# Spt4 and an antibody: predicting the effect of each substitution

Target, transcription elongation factor Spt4 (the sequence may be one domain of it): MAAKKPSACGECHLVLADGVDQCPRHPSSRVSSDWNGYVIIMQPNRSEIAKRLQVELPGKYALKVNIN

Starting antibody, heavy-chain then light-chain variable domain: VH: QVQLVQSGAEVKKPGSSVKVSCKASGGSISDYSIGWVRQAPGQGLEWVGSVVAMFGITNYARKFQGRVTITADKSSNIAYMELTSLRFEDTAVYYCARAGSIGTDYDGNVVFIGIDVWGQGTTVTVSS VL: QSALTQPPSASGSPGQSVTISCTGTYNDIGRYDFVSWYQQHAGKVPKLMIFEVSQRPSGVPDRFSGSKSGNTASLTVSGLQAEDEADYYCSSYDNSLKAEVFGGGTKLTVL

The two are predicted to dock like this:
Amino acid sequence: MAAKKPSACGECHLVLADGVDQCPRHPSSRVSSDWNGYVIIMQPNRSEIAKRLQVELPGKYALKVNIN
Amino acid sequence: QVQLVQSGAEVKKPGSSVKVSCKASGGSISDYSIGWVRQAPGQGLEWVGSVVAMFGITNYARKFQGRVTITADKSSNIAYMELTSLRFEDTAVYYCARAGSIGTDYDGNVVFIGIDVWGQGTTVTVSS
Amino acid sequence: QSALTQPPSASGSPGQSVTISCTGTYNDIGRYDFVSWYQQHAGKVPKLMIFEVSQRPSGVPDRFSGSKSGNTASLTVSGLQAEDEADYYCSSYDNSLKAEVFGGGTKLTVL
Repeated sequence: MAAKKPSACGECHLVLADGVDQCPRHPSSRVSSDWNGYVIIMQPNRSEIAKRLQVELPGKYALKVNIN
Repeated sequence: QVQLVQSGAEVKKPGSSVKVSCKASGGSISDYSIGWVRQAPGQGLEWVGSVVAMFGITNYARKFQGRVTITADKSSNIAYMELTSLRFEDTAVYYCARAGSIGTDYDGNVVFIGIDVWGQGTTVTVSS
Repeated sequence: QSALTQPPSASGSPGQSVTISCTGTYNDIGRYDFVSWYQQHAGKVPKLMIFEVSQRPSGVPDRFSGSKSGNTASLTVSGLQAEDEADYYCSSYDNSLKAEVFGGGTKLTVL
């Protein structure tokens, strides 16, 4: 049985834990299970991709999130 | 489904250069990262480098630093790997590959952790 | 070039389970959870079976599972089928080389 794809935050792109439907950092932002690619960021202050994604905390972030 | 189609086989002399193309279809390379992996005859897999196409961020294995250039042309949906100063040991099948998942090391370098779509491979033979 | 150590061969009968080991060092498998496993049938391109130590891509049967302990990662294939006969490569990220490293491959034979 395949696992359900988690949602990602439309604002910060954080990939949420399984079954979570609200971003803990942006509770009013839309979330979506329609996202492509991800990056695991360990040291945001050292990571160019973290700077371009505008994230300051370690985590898993979707590269593209589609909100509809 | 995303598919990656690579340019044809190349026979090159030592000291020359090769540029291999990798055209994506069924999806945009700007949504993912493109990596390059080679396999010498009878040997295992070896990572060459990558580009995060959306941002143009590259990461090259240290042994290829200074000899490899990896680019992505988002408008044509084609990635390229150019390897210069070819040596006999560069003889291999070169695969382009899409990573659906990437990471960073503790120094912030991009790391491919899951290569989920592979091109058909391009045989590069370095022979005098 | 750091190689991850895999047994050169493994075998099992249909329906049995086989575990393929992949031993590295603290600087690769022990340092990051960036372990992947690839299946390569003869004359074909590799296929991703496991990533992030234990995650299965969509379309990979759940009889393929991955784990690690210390510096050793493991791929377990349960319910062995004839189509599982292939070469299997592990990979990880080596912090000193700043590159992915691959194991030498294990030829899995289904008896």

Spt4 is a small protein that works in transcription as a partner of Spt5. Everything below, structures and outcomes alike, is computed; none of it comes from a binding assay. Residues are numbered sequentially along each chain shown.

## The site

The antibody is modelled against a target strand, Y38 to I41, and a neighbouring helix that carries E48, I49, R52 and L53. The strand offers backbone groups for hydrogen bonds, the helix offers a greasy patch around I49, and M42 lies just past the strand. Charged residues R46, K60 and K64 sit around these surfaces.

In the starting model, heavy-chain CDR-H3 runs along the strand, with S101, I102 and T104 meeting Y38, V39 and I40. Heavy-chain F55 and I57, in CDR-H2, cover the helix. Light-chain Y32 and F34 rest against M42, and light-chain E52 reaches Y38 and K60. Heavy-chain D31 and D107 form salt bridges with target K64 and R46.

## Heavy-chain T104S

T104 sits in CDR-H3. Serine keeps the hydroxyl group but drops a methyl. How does this mutant compare with the starting design, the best design so far?

Prediction: the substitution is predicted to be deleterious, so T104 stays. The threonine pairs with target I40 backbone to backbone, and its side chain hydrogen-bonds to the backbone of I40 and M42. With S104 the model finds no reliable placement, so no new contacts can be read. Since the hydroxyl is still there, the missing methyl is the likelier cause.

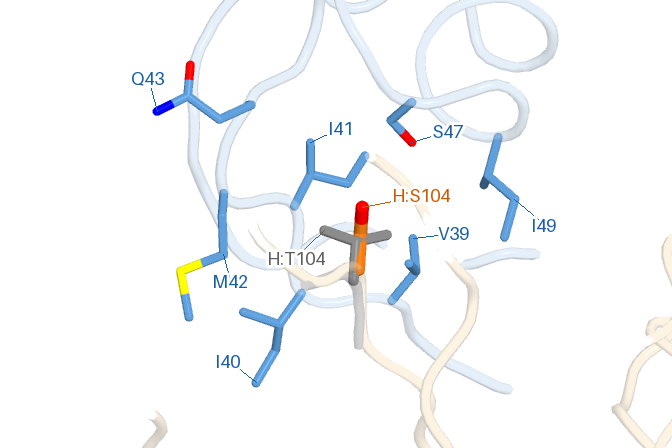
Heavy-chain T104S near target residues V39, I40, I41, M42 and I49, with the old side chain gray, the new one orange and the target blue. Dashes in these pictures mark polar contacts in a single prediction; the text follows the consensus of the predictions, so the two can differ.

## Light-chain F51R

F51 is a framework residue beside CDR-L2. What happens when this aromatic ring becomes a long, positively charged side chain?

Prediction: neutral, with the mutant ranking about level, and F51 is kept. Both the phenylalanine and the arginine only graze target Y38. The neighbouring light-chain E52 loses its salt bridge with K60 in the new model, yet the ranking hardly moves. A side chain with so little contact probably has little to lose.

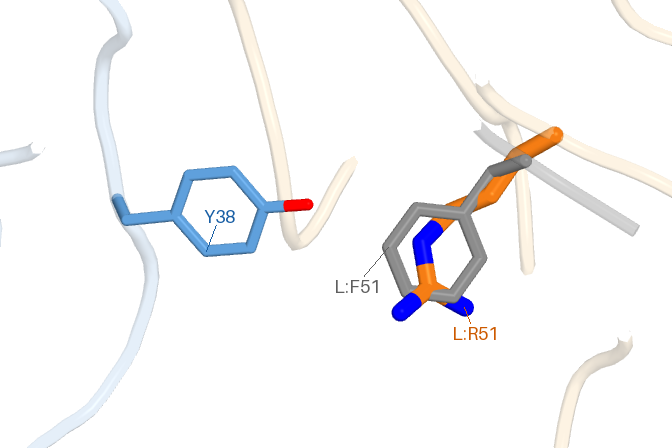
Light-chain F51R beside target residue Y38.

## Light-chain E52L

E52 lies in CDR-L2. Can leucine, similar in size but uncharged and greasy, take its place in the best design so far?

Prediction: this mutant is predicted to be deleterious, and E52 remains. The glutamate hydrogen-bonds to Y38, lies against it, and forms a salt bridge with K60. The L52 model has no trustworthy pose. Leucine can make neither the hydrogen bond nor the salt bridge, which plausibly explains the drop.

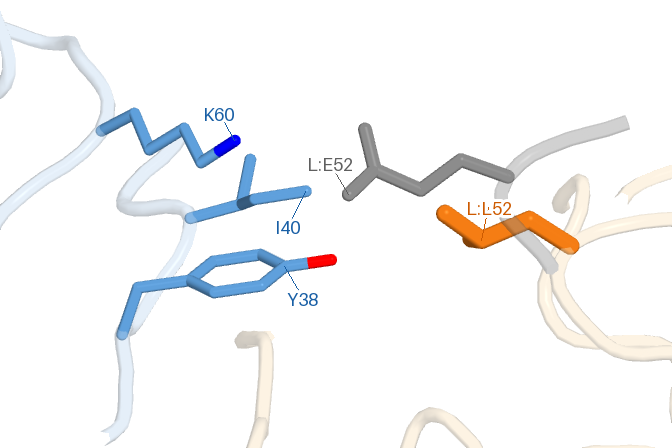
Light-chain E52L near target residues Y38, I40 and K60.

## Heavy-chain I102L

I102 is in CDR-H3. Leucine has the same atoms arranged with a different branch point. Does that matter?

Prediction: yes, the substitution is predicted to be beneficial, and L102 is carried forward. The residue's own contacts read the same before and after: backbone hydrogen bonds with Y38 and I40, and packing against V39. Elsewhere, heavy-chain D31 gains contact with N36 and V110 with I49, while light-chain F34 loses M42 and E52 loses its salt bridge and its packing on Y38. That mixed tally doesn't explain the gain; a better fit of leucine's shape is one possibility.

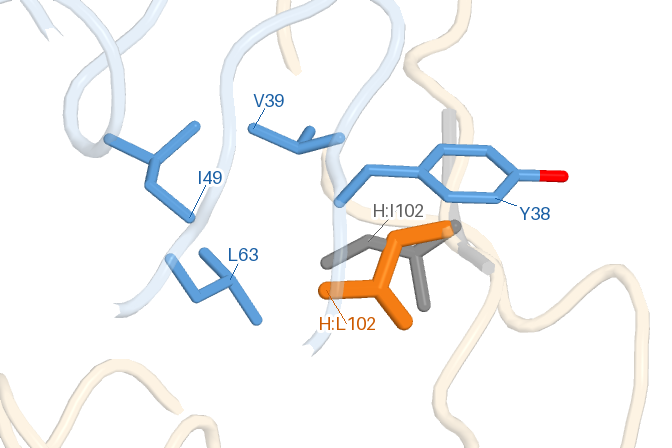
Heavy-chain I102L near target residues Y38, V39, I49 and L63.

## Heavy-chain S33I

S33 sits in CDR-H1. What does a larger, greasy isoleucine do there?

Prediction: the mutant is predicted to be deleterious, so S33 stays. Neither side chain holds a steady contact with the target, but neighbours suffer: heavy-chain D31 loses N36, V52 loses I49, and S101 loses its hydrogen bond to Y38. The added bulk may be disturbing the loops around it.

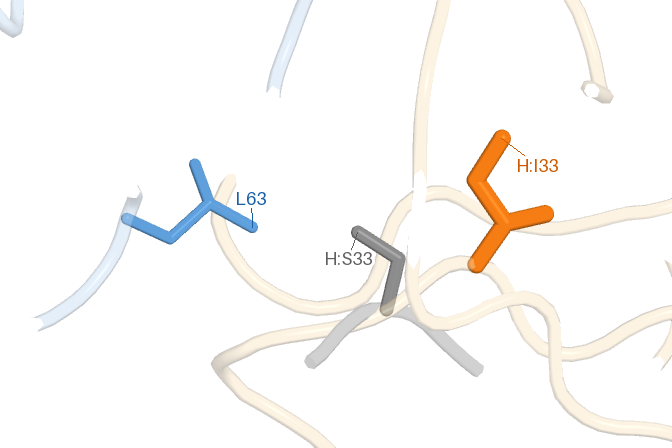
Heavy-chain S33I and the nearest target residue drawn, L63.

## Heavy-chain G108L

G108 is in CDR-H3 and has no side chain. How does the best design so far respond to a leucine here?

Prediction: strongly deleterious, and G108 is retained. The glycine just skims target R46, S47 and E48. With L108 the model settles on no dependable pose. A likely reason is size, since a bulky side chain may not fit where glycine passes close to the target.

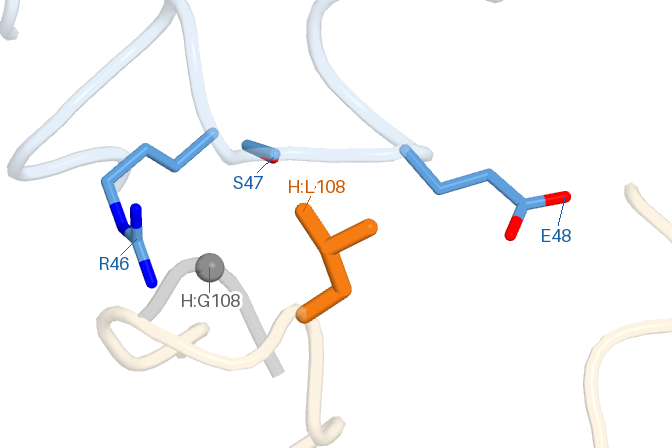
Heavy-chain G108L near target residues R46, S47 and E48.

## Heavy-chain S101N

S101, in CDR-H3, is small and polar. Asparagine is also polar, but larger. Which does the model prefer?

Prediction: asparagine, as the substitution is predicted to be beneficial and N101 joins L102 in the best design so far. Serine hydrogen-bonds to Y38 and lies against it; asparagine keeps the packing, though the hydrogen bond is not seen in this model. Light-chain E52 regains packing on Y38, and heavy-chain D31 loses N36. The larger side chain may cover Y38 better, but the contacts alone don't settle it.

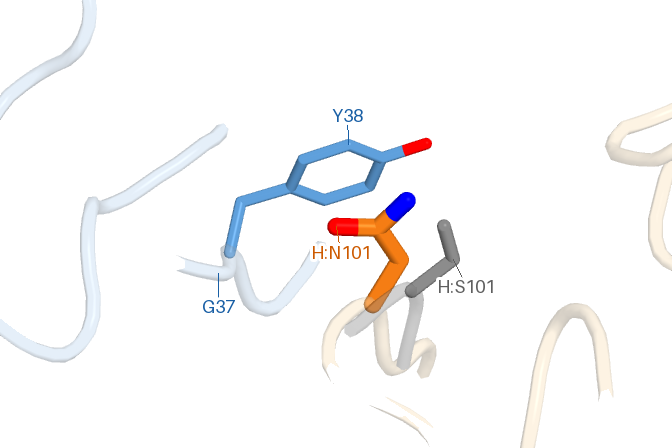
Heavy-chain S101N near target residues G37 and Y38.

## Heavy-chain L102I beside N101

This mutant puts isoleucine back at position 102 in CDR-H3, now next to N101. Is the exchange still felt?

Prediction: the substitution is predicted to be strongly deleterious, and L102 stays. Both residues show the same backbone hydrogen bonds with Y38 and I40 and the same packing against V39, so the contacts give no explanation. With size and greasiness nearly equal, side-chain shape is the remaining suspect.

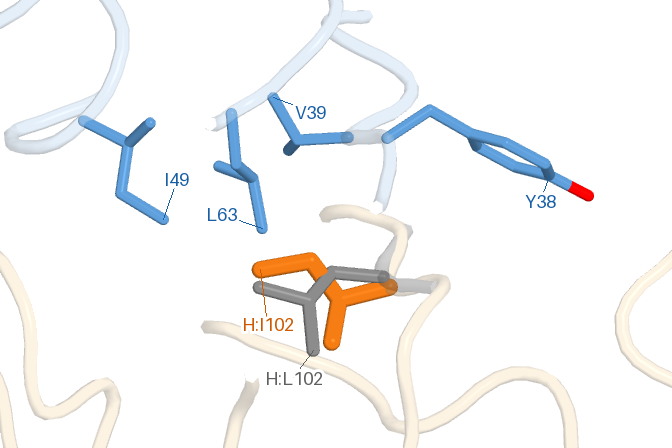
Heavy-chain L102I, with N101 present, near target residues Y38, V39, I49 and L63.

## Light-chain F34Q

F34 belongs to CDR-L1. What if its aromatic ring gives way to a polar amide?

Prediction: a strongly deleterious change is predicted, and F34 is kept. The phenylalanine rests against M42, whereas Q34 has no lasting contact with the target. A polar side chain is probably a poor partner for greasy methionine.

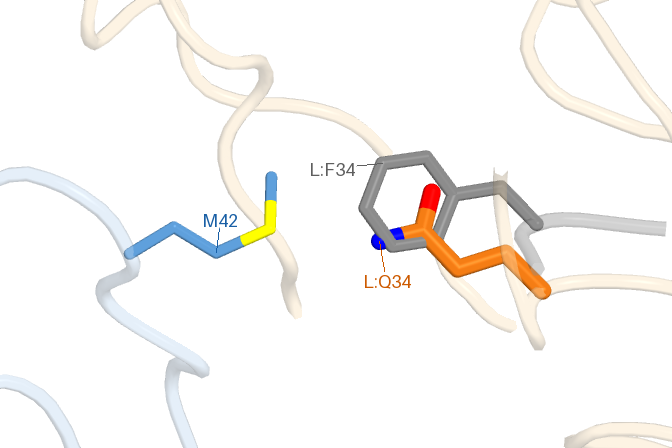
Light-chain F34Q beside target residue M42.

## Heavy-chain G100I

G100 precedes N101 in CDR-H3. Isoleucine adds a branched, greasy side chain to a bare position. Does the best design so far gain or lose?

Prediction: it gains. The substitution is predicted to be beneficial, and I100 is carried forward with N101 and L102. The visible contacts would not suggest this: glycine's backbone hydrogen bond with Y38 disappears, isoleucine only brushes G37, Y38 and L63, and light-chain E52 loses packing on Y38. Extra greasy surface near L63 may help, but the support is thin.

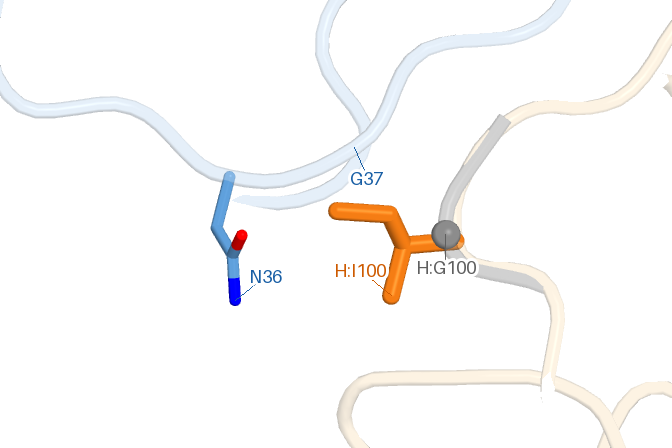
Heavy-chain G100I near target residues N36 and G37.

## Heavy-chain L102V

Valine at position 102 in CDR-H3 is greasy like leucine, but one carbon shorter. Is it an adequate stand-in?

Prediction: strongly deleterious, so L102 stays. Leucine pairs through its backbone with Y38 and I40 and packs against V39; the V102 model offers no reliable pose to compare. The smaller side chain probably fills less of the space beside V39.

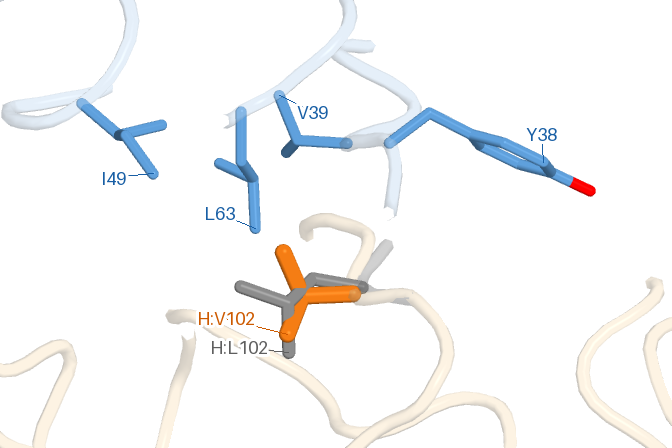
Heavy-chain L102V near target residues Y38, V39, I49 and L63.

## Heavy-chain I57Q

I57 lies in CDR-H2. How does the mutant fare when this greasy residue becomes a polar glutamine?

Prediction: the substitution is predicted to be deleterious, and I57 remains. Isoleucine sits against E48 and I49, while Q57 keeps no steady contact. Heavy-chain F55 picks up E48 but loses L53 and its backbone hydrogen bond to R52, and V110 loses I49. Glutamine's polarity likely suits the greasy surface of I49 poorly.

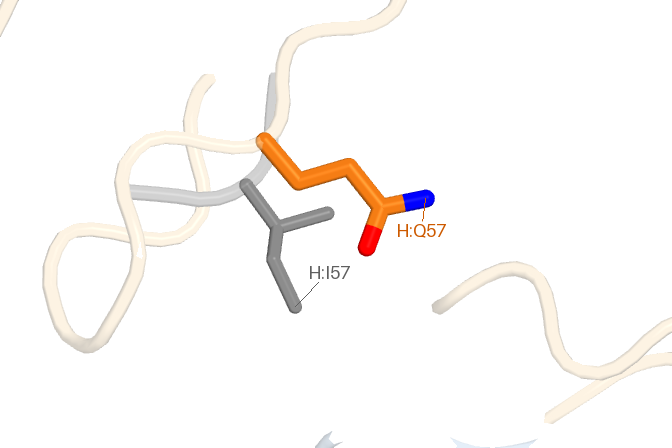
Heavy-chain I57Q, with the old binder laid onto the new pose and no target residue close enough to be drawn.

## Heavy-chain N101Q

Glutamine carries the same amide as asparagine on a chain one carbon longer. Does position 101, in CDR-H3, tolerate the extra length?

Prediction: the mutant is predicted to be strongly deleterious, so N101 stays. In the current model, asparagine's side chain hydrogen-bonds to the backbone of Y38 and packs against that residue. Q101 also hydrogen-bonds to Y38 and packs there. Around it, heavy-chain D31 gains packing on N36 and K64, but I113 loses I40 and light-chain E52 loses its hydrogen bond to Y38. Because the amide is unchanged, the added length is the probable problem.

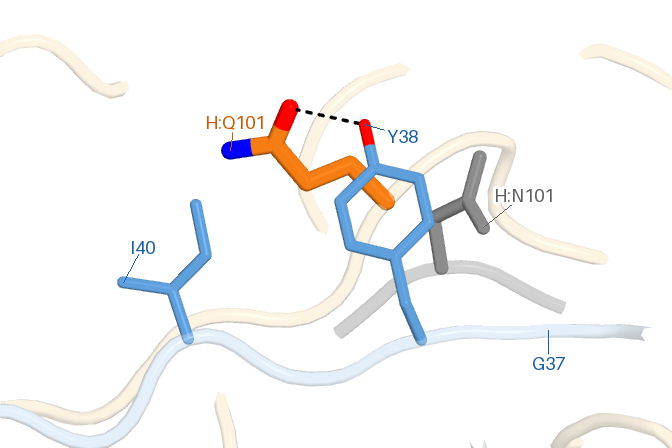
Heavy-chain N101Q near target residues G37, Y38 and I40.

## Heavy-chain L102I beside I100

The same exchange as before is posed in a new setting, with I100 as well as N101 nearby. Does isoleucine now suit position 102 in CDR-H3?

Prediction: no, it is again predicted to be strongly deleterious, and L102 is kept. Isoleucine preserves the backbone hydrogen bonds with Y38 and I40 and the packing on V39, and even adds L63. Heavy-chain V110 loses I49. That single loss seems too small to account for the drop, so shape is again only a guess.

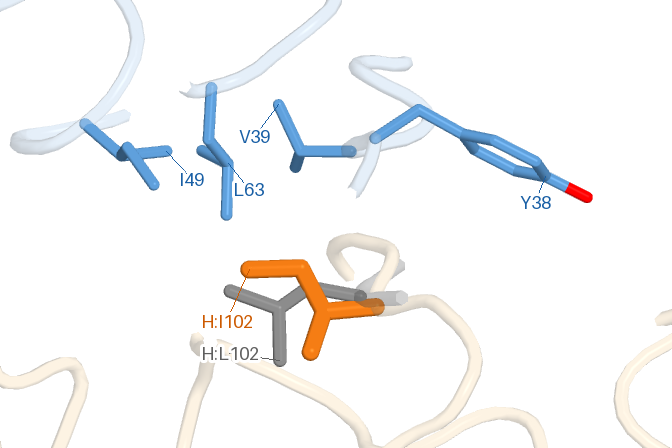
Heavy-chain L102I, with I100 and N101 present, near target residues Y38, V39, I49 and L63.

## Heavy-chain F55D

F55 is in CDR-H2. What follows when a large aromatic ring is replaced by a small, negatively charged side chain?

Prediction: strongly deleterious, and F55 stays. The phenylalanine covers I49, R52 and L53, and its backbone hydrogen-bonds to R52. D55 merely skims E48. Heavy-chain M54 gains R52 and light-chain F51 gains Y38, but heavy-chain I57 loses I49. The loss of greasy surface, and a negative charge placed near negative E48, both fit the result.

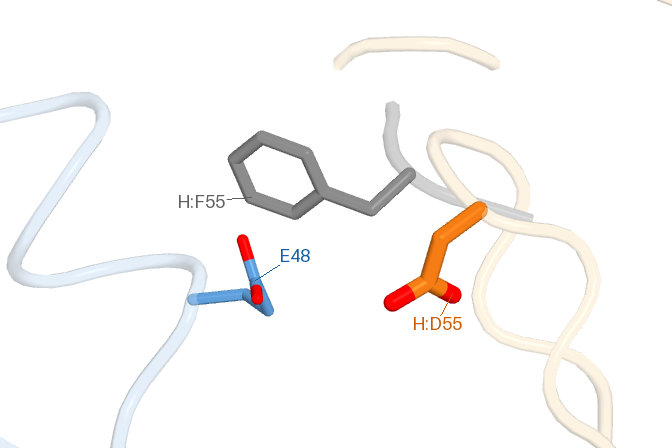
Heavy-chain F55D near target residue E48, with the old binder laid onto the new pose.

## Heavy-chain I100R

Arginine brings length and positive charge to position 100 in CDR-H3. How does it compare with isoleucine in the best design so far?

Prediction: neutral, the two ranking about the same, so I100 is retained. Isoleucine grazes G37, Y38 and L63; arginine hydrogen-bonds to N36 and packs against N36 and G37. The extra contacts bring no predicted gain, perhaps because holding a flexible, charged side chain in place has a cost.

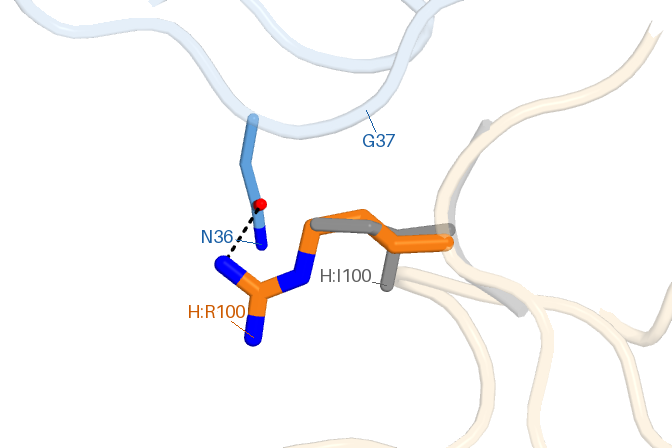
Heavy-chain I100R near target residues N36 and G37.

## The overall best design

The overall best design carries three heavy-chain substitutions, G100I, S101N and I102L, and is predicted to be far better than the start. Its modelled interface deserves moderate confidence.

Final antibody, heavy-chain then light-chain variable domain: VH: QVQLVQSGAEVKKPGSSVKVSCKASGGSISDYSIGWVRQAPGQGLEWVGSVVAMFGITNYARKFQGRVTITADKSSNIAYMELTSLRFEDTAVYYCARAINLGTDYDGNVVFIGIDVWGQGTTVTVSS VL: QSALTQPPSASGSPGQSVTISCTGTYNDIGRYDFVSWYQQHAGKVPKLMIFEVSQRPSGVPDRFSGSKSGNTASLTVSGLQAEDEADYYCSSYDNSLKAEVFGGGTKLTVL

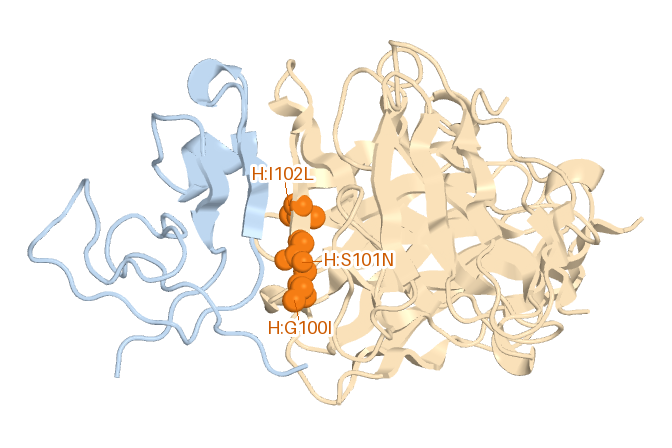
The whole final complex, with the target pale blue, the binder pale orange and the side chains that differ from the start shown as orange spheres.

## What this target wants from a binder

The predictions favor a heavy-chain CDR-H3 that pairs with the Y38 to I40 strand. Position 102 wants leucine: isoleucine and valine both rank lower, although the contacts don't show why. Position 101 favors asparagine over the shorter serine and the longer glutamine. Position 104 favors threonine over serine. Position 100 is more forgiving, with isoleucine ahead of glycine and arginine about equal to isoleucine.

Against the helix, the predictions favor greasy heavy-chain side chains, an aromatic F55 and I57, and speak against aspartate and glutamine there. On the light chain, they favor aromatic F34 against M42 and acidic E52 near Y38 and K60, while F51 tolerates the one change tried. The salt bridges from heavy-chain D31 to K64 and D107 to R46 look useful, but no substitution tests them.

What to avoid, on these predictions, is bulk at heavy-chain G108 and S33, and polar or charged replacements where a side chain covers I49 or M42. Contact counting is also a weak guide here: several large shifts came with almost unchanged contacts.